Substitutions in a minibinder against Csm2

The target is the CRISPR system Cms protein Csm2 from Paenibacillus.

Target sequence: MWPERYLEDGYYDKKGYLRREIIVEHAEEVADMLAEKELTSATLHRFYNMVLGIVQKFRTTGEYDRVRPQIDELEKFAAQAMKRKASKPAPVEFKQFIQKNVTLANKSEEGLLGFFQHFQSVVAFFPNTEGGGPRGNGNSVHRNHESEKHNSSKKNTSFHKNQSTRR

Starting binder sequence: PSEEDREMAIVIRKMIAKVKKIIQDLMDERNEVARELKEALEKAGYTDDEIFDVVFKAEDKFFKPINQLLDILDDLRYMLRQL

Co-folded model of the target and the binder:
């Protein structure tokens, strides 16, 4: 069951902070629903790594428009994951998860970063299913991601020309 | 801007270009290692779950070094903006 009004208010509040439901409530509900629909941890983490790679490319180049085709390709890869023959097909709800989030990620760089944060939370809440996928890949694999460093550079410090924080 | 600031900016821009090149090469290598490993394991007859496990772990080992280099890149970009 999808969270009520899933993504209808976007990722950020009026002050530009991530909404609590994006990080916690909706992420947990989505993770539980996808696990109930038998999405494998392996498939979840493969797509998480695709999004992480897109974010890394964006951070490297500073060029959001350069990564937009890769964002769009996530929908193609999700459709392929539903039709694959060599492994358990992904559930349609996972393709829908990718489609709903790509719609926001494709609007702006803030949307891409919001999607990444939301996906990270979904991965963190995803239940471990023993014997189903790679071990230790859910909650522990991506704990120290790069976005935490960006937060520390926003301190209110009185410097000349100190407005160029990396966040 | 002072002459020292202009000279420092040139140095920092060169450092940025070098770090970006290393990151780009690592991202390319991550993708190539993943592709080659997947193909080899498929030919060897491994199960889809075994293939995903091995390939995923190999890719994952690249993300941390790339993130560390991105942190350096962020610091260099910040220093440049201060000039």
């Amino acid at each position: 069951m999808w969270p009520e009004r899933y993504l209808e208010d976007g990722y950020y509040d009026k002050k530009g902070y991530l909404r609590r439901e994006i990080i916690v409530e909706h992420a947990e509900e989505v993770a539980d629903m996808l696990a109930e629909k038998e999405l494998t941890s392996a498939t979840l983490h493969r797509f998480y790594n695709m999004v992480l790679g897109i974010v890394q490319k964006f951070r490297t180049t500073g060029e959001y428009d350069r990564v937009r085709p890769q964002i769009d390709e996530l929908e193609k890869f999700a459709a392929q994951a539903m039709k694959r023959k060599a492994s358990k097909p992904a559930p349609v709800e996972f393709k829908q998860f990718i489609q709903k989030n790509v719609t926001l990620a494709n609007k702006s760089e803030e949307g891409l970063l919001g999607f990444f944060q939301h996906f990270q939370s979904v991965v963190a809440f995803f239940p471990n299913t023993e014997g189903g996928g790679p071990r230790g890949n859910g909650n522990s694999v991506h704990r120290n991601h790069e976005s935490e460093k960006h937060n520390s550079s926003k301190k209110n410090t009185s410097f000349h020309k100190n407005q160029s924080t990396r966040r | 801007p002072s002459e020292e600031d202009r000279e420092m900016a040139i140095v920092i821009r060169k450092m940025i270009a070098k770090v970006k090149k290393i990151i780009q090469d690592l991202m390319d290598e991550r993708n190539e290692v993943a592709r080659e490993l997947k193909e080899a394991l498929e030919k060897a007859g491994y199960t889809d779950d075994e293939i995903f496990d091995v390939v995923f772990k190999a890719e994952d080992k690249f993300f941390k070094p790339i993130n560390q280099l991105l942190d350096i890149l962020d610091d260099l970009r910040y220093m440049l903006r201060q000039l």

All structures and effects on binding described here are computed rather than measured, so they may be mistaken.

Problem 1. With the starting binder as the template, does the substitution D60S in its second helix compromise binding?

Solution. No, predicted binding is about the same. The binder shifts on the target, but neither aspartate nor serine makes a lasting contact, so the charge seems dispensable here. The template keeps D60.

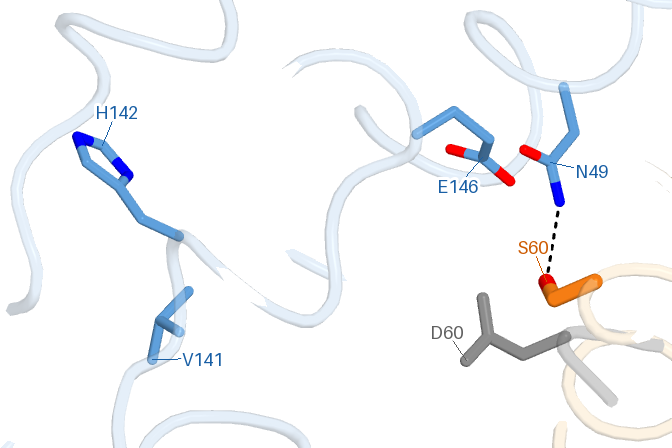
D60S with target residues N49, V141, H142 and E146, showing the old side chain in gray, the new one in orange and the target's residues in blue. Each close-up shows one of several predicted models, with close polar atoms joined by dashes; the text follows the consensus of the predictions, so the two can differ.

Problem 2. Does F63N, in the binder's second helix, leave binding intact?

Solution. Yes, and it greatly improves predicted binding. The phenylalanine lies against the target's N49, L52 and Q56. Asparagine keeps the L52 contact and forms a hydrogen bond to Q56, while the binder moves and brings its F52 against the target's H45. A small amide probably suits this partly polar patch better than a bulky ring. F63N enters the template.

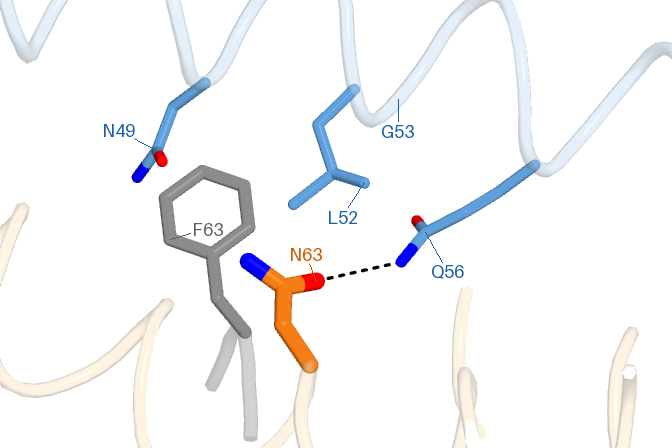
F63N with target residues N49, L52, G53 and Q56.

Problem 3. Is I66H, a turn further along that helix, likely to harm binding?

Solution. Yes, it is predicted to be very harmful. Isoleucine rests against the target's Q56, whereas the histidine variant cannot be placed reliably on the target. A polar ring may fit poorly where a compact aliphatic side chain sits. I66 stays.

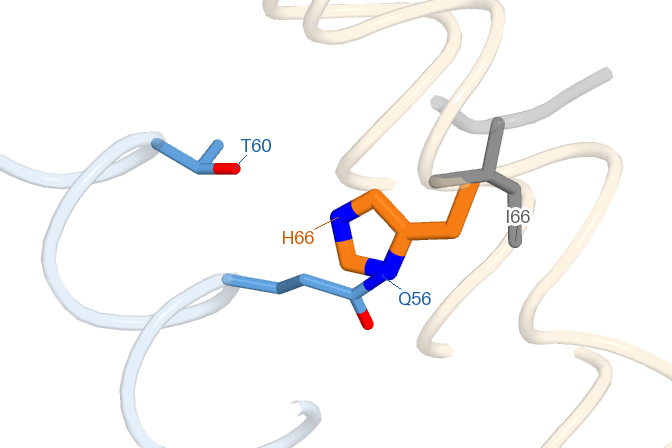
I66H with target residues Q56 and T60.

Problem 4. Do M27Q and R30Y, made together in the first helix, make this a weaker binder?

Solution. Yes, a far weaker one in the prediction. In the template, M27 leans on the target's Q56 and T60, and R30 donates a hydrogen bond to the same Q56. The variant has no dependable bound structure. Lost nonpolar packing, a lost hydrogen bond or crowding by tyrosine could each be responsible, and this round cannot separate the substitutions. Neither is kept.

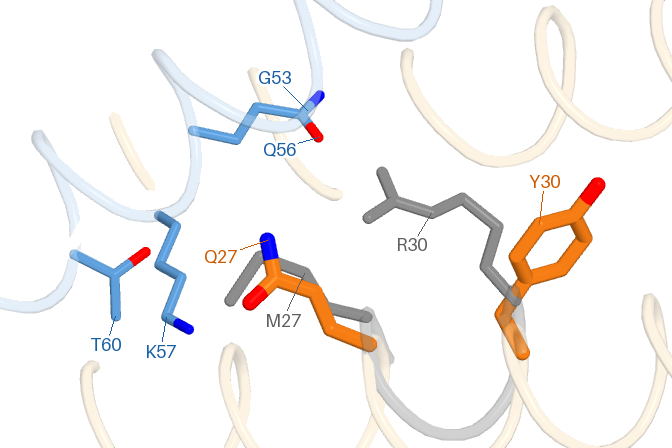
M27Q and R30Y laid onto the template's pose, with target residues G53, Q56, K57 and T60.

Problem 5. Would K38R, in the binder's first helix, disrupt binding to the target?

Solution. No, modelled binding looks undisturbed. The substitution preserves the positive charge, and although the binder repositions, neither side chain consistently reaches the target. The template keeps K38.

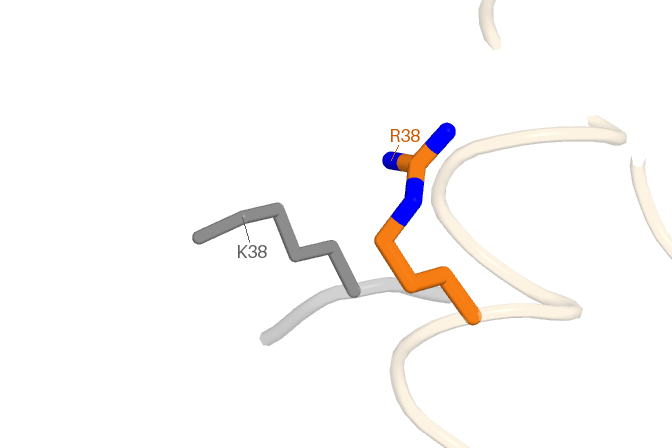
K38R, with no target residue near enough to be drawn.

Problem 6. Does D48E, at the start of the second helix, reduce the binder's affinity for the target?

Solution. No, computed affinity seems steady. Aspartate only grazes A86 and S87 in a target loop. With the binder shifted, the longer glutamate lies against S87 and hydrogen bonds to it, yet this closer contact brings no clear benefit. The template is unchanged.

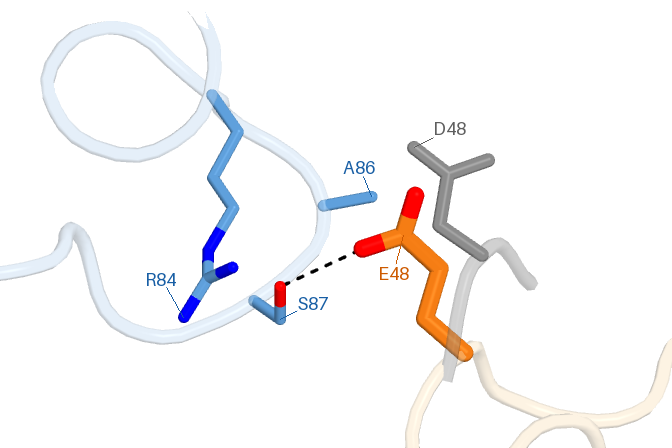
D48E with target residues R84, A86 and S87.

Problem 7. Tell me if N63V, in the binder's second helix, compromises binding.

Solution. Yes, predicted binding is severely compromised. Asparagine touches the target's L52 and hydrogen bonds to its Q56. Valine's side chain cannot make that bond, and the variant's placement becomes uncertain. Since both the large phenylalanine and the small valine fare much worse than asparagine, the polar amide probably matters more than size alone. N63 stays.

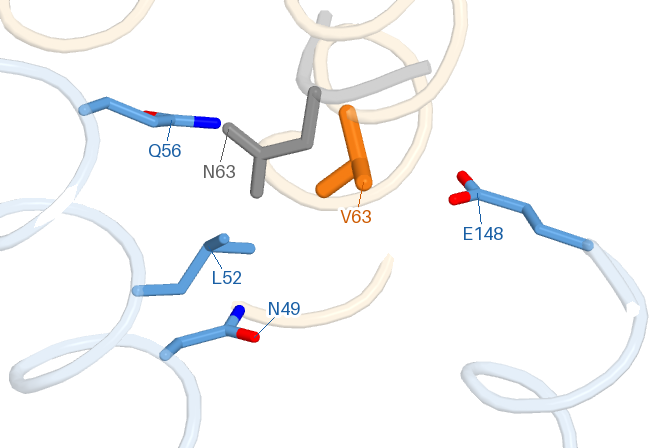
N63V laid onto the template's pose, with target residues N49, L52, Q56 and E148.

Problem 8. Does F52D, early in the binder's second helix, leave binding intact?

Solution. Yes, and it is expected to improve it. Phenylalanine sits against the target's A42, H45 and R46. Aspartate still touches A42 and R46 and adds salt bridges to the target's R46 and R84. As the binder resettles, its D48 also pairs with R84, and its K20 meets the target's T60. The likely explanation is that a carboxylate complements these arginines better than a neutral ring does. F52D joins the template.

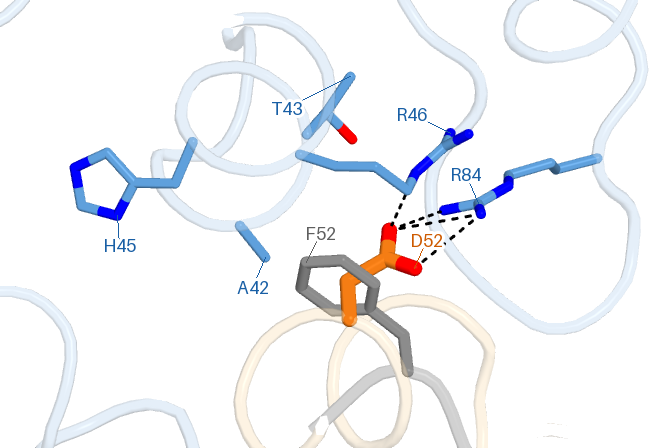
F52D with target residues A42, T43, H45, R46 and R84.

Problem 9. Are L70D and D74Q, made together late in the binder's second helix, likely to be harmful?

Solution. Yes, the predicted harm to binding is large. In the template, L70 nestles against the target's Q56, R59 and T60, and D74 forms a salt bridge with that R59. No trustworthy arrangement emerges for the variant. Burying a charge in place of leucine could be costly, as could neutralizing the salt bridge, but their shares are unknown. Both substitutions are dropped.

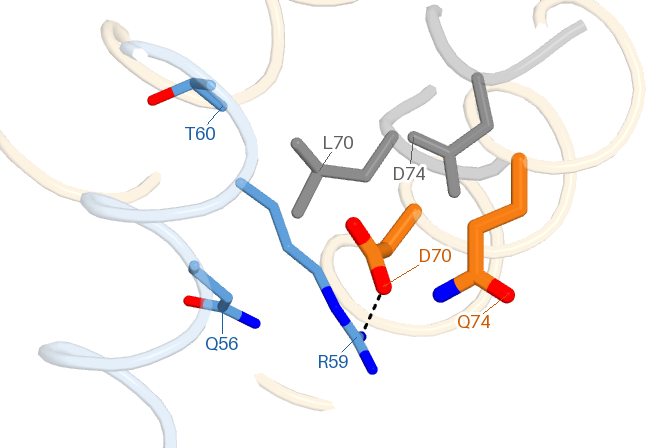
L70D and D74Q with target residues Q56, R59 and T60.

Problem 10. Now that the template carries D52, does K38R make it a weaker binder?

Solution. Not weaker, just about equivalent in the prediction. Lysine has no persistent contact, while arginine comes near the like charges of the target's R46 and R84. The binder also moves, bringing its D53 against the target's A42. Any repulsion is apparently small or offset. K38 is retained.

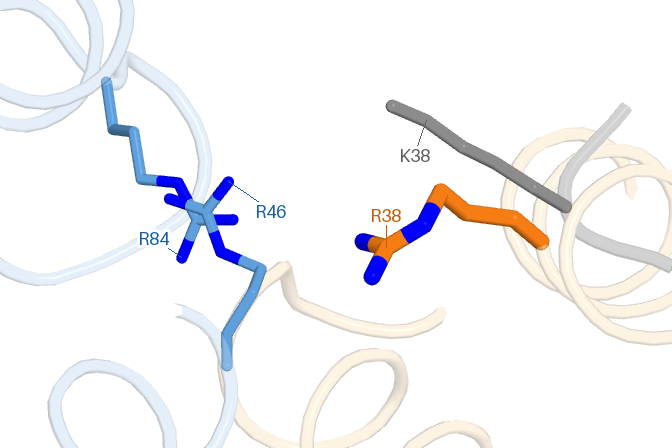
K38R with target residues R46 and R84.

Problem 11. Would D48E and F56N, made together in the binder's second helix, disrupt binding?

Solution. No, the pair enhances predicted binding. The binder's D48 has a salt bridge with the target's R84. Glutamate gives this up and lies along the target's R84, A86 and S87, hydrogen bonding to the backbone of K85, A86 and S87 and to the S87 side chain. At binder position 56, phenylalanine rests on the target's H45 and N49, whereas asparagine touches H45 and R46 and hydrogen bonds to the backbone of A42.

In the shifted complex, the binder's T47 meets the target's A86, and the binder's D49 backbone and D60 hydrogen bond to the target's S87 and N49, respectively. D48E alone is neutral in round 6, but on a different template, and F56N is not tested alone, so the credit belongs to the pair. Both enter the template.

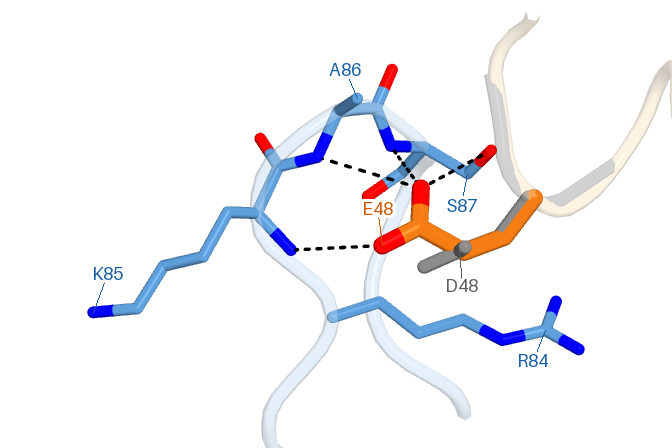
D48E, with the old binder laid onto the new pose, beside target residues R84, K85, A86 and S87.

Problem 12. Does D60G, in the middle of the second helix, reduce the binder's affinity?

Solution. No, predicted affinity holds steady. Aspartate now hydrogen bonds to the target's H45 and N49, and glycine loses these contacts. The binder's N56 picks up a hydrogen bond to N49, which may compensate. Together with D60S, this suggests that the position contributes little. The template keeps D60.

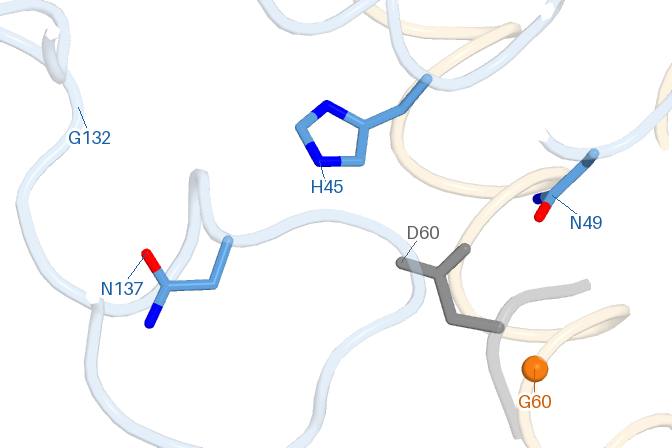
D60G with target residues H45, N49, G132 and N137.

Problem 13. Tell me if I66F, in the binder's second helix, compromises binding.

Solution. Yes, modelled binding is compromised. Phenylalanine touches the target's Q56 as isoleucine does, but the binder shifts and its N63 loses both the contact with the target's L52 and the hydrogen bond to Q56. At the target's T60, the binder's L73 gains contact while its Q24 loses it. With histidine also unfavorable, a ring at position 66 probably disturbs the fit around Q56. I66 stays.

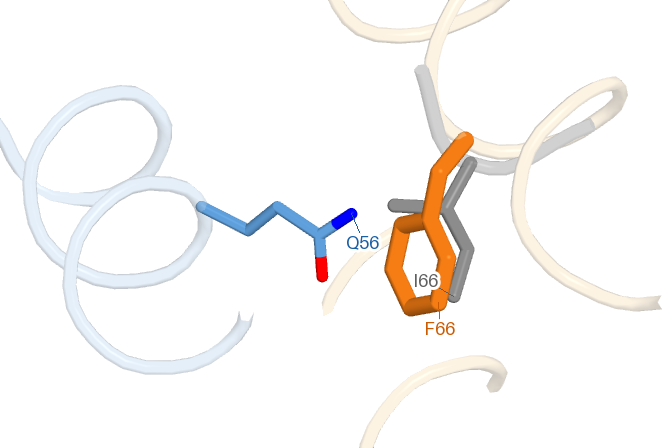
I66F with target residue Q56.

Problem 14. Does Y78F, near the end of the binder's second helix, leave binding intact?

Solution. Yes, computed binding is essentially untouched. Tyrosine rests against the target's F159, while phenylalanine, lacking the hydroxyl, holds no regular contact. This interaction with a target loop therefore seems to matter little. The template keeps Y78.

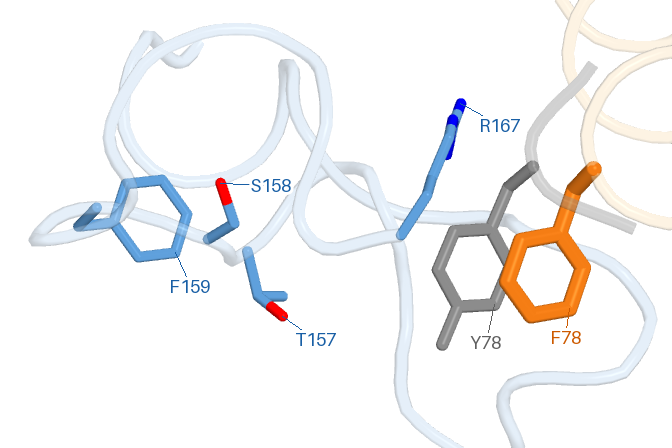
Y78F with target residues T157, S158, F159 and R167.

Problem 15. Is K20Q, in the binder's first helix, likely to harm binding?

Solution. No, it is predicted to be neutral. Lysine lies against the target's T60, and glutamine keeps that contact while adding a hydrogen bond to the T60 backbone. The new bond may do little more than replace one to water. K20 stays.

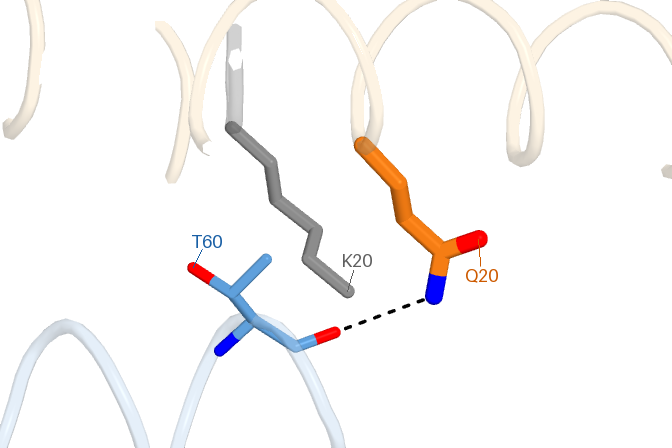
K20Q with target residue T60.

The best design overall is the template from round 11. It carries D48E, F52D, F56N and F63N, has a confidently modelled interface and is predicted to bind far better than the starting binder.

Final binder sequence: PSEEDREMAIVIRKMIAKVKKIIQDLMDERNEVARELKEALEKAGYTEDEIDDVVNKAEDKFNKPINQLLDILDDLRYMLRQL

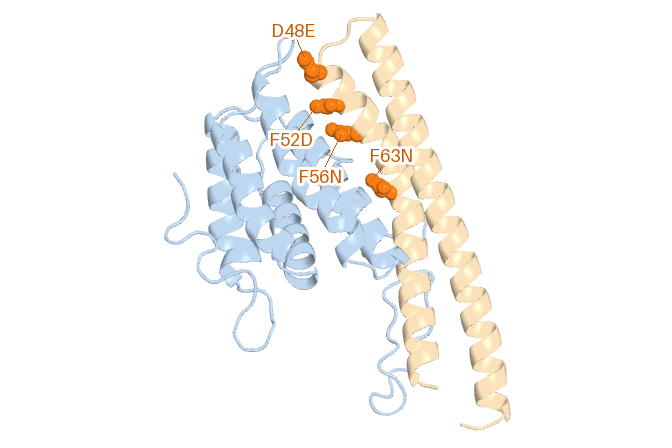
The whole final complex, with the target in pale blue, the binder in pale orange and the side chains that differ from the start as orange spheres.

The predictions favor a binder that fits closely around the target's helical residues Q56, R59 and T60. Binder position 63 does best with asparagine, which hydrogen bonds to Q56, and position 66 with the aliphatic isoleucine. Around them, the binder's M27 and L70 supply nonpolar packing, R30 a hydrogen bond and D74 a salt bridge, although the evidence for these comes from paired substitutions. The binder's N67 and D71 add polar contacts that no round tests.

Toward the target's A42, H45, R46 and the loop from R84 to S87, the predictions favor acidic and polar side chains: aspartate at binder position 52, and glutamate at 48 combined with asparagine at 56. Binder positions 20, 38, 60 and 78 tolerate the substitutions tried, and an extra hydrogen bond does not by itself ensure a gain. The predictions argue against phenylalanine or valine at 63, a ring at 66, and the combinations M27Q with R30Y and L70D with D74Q.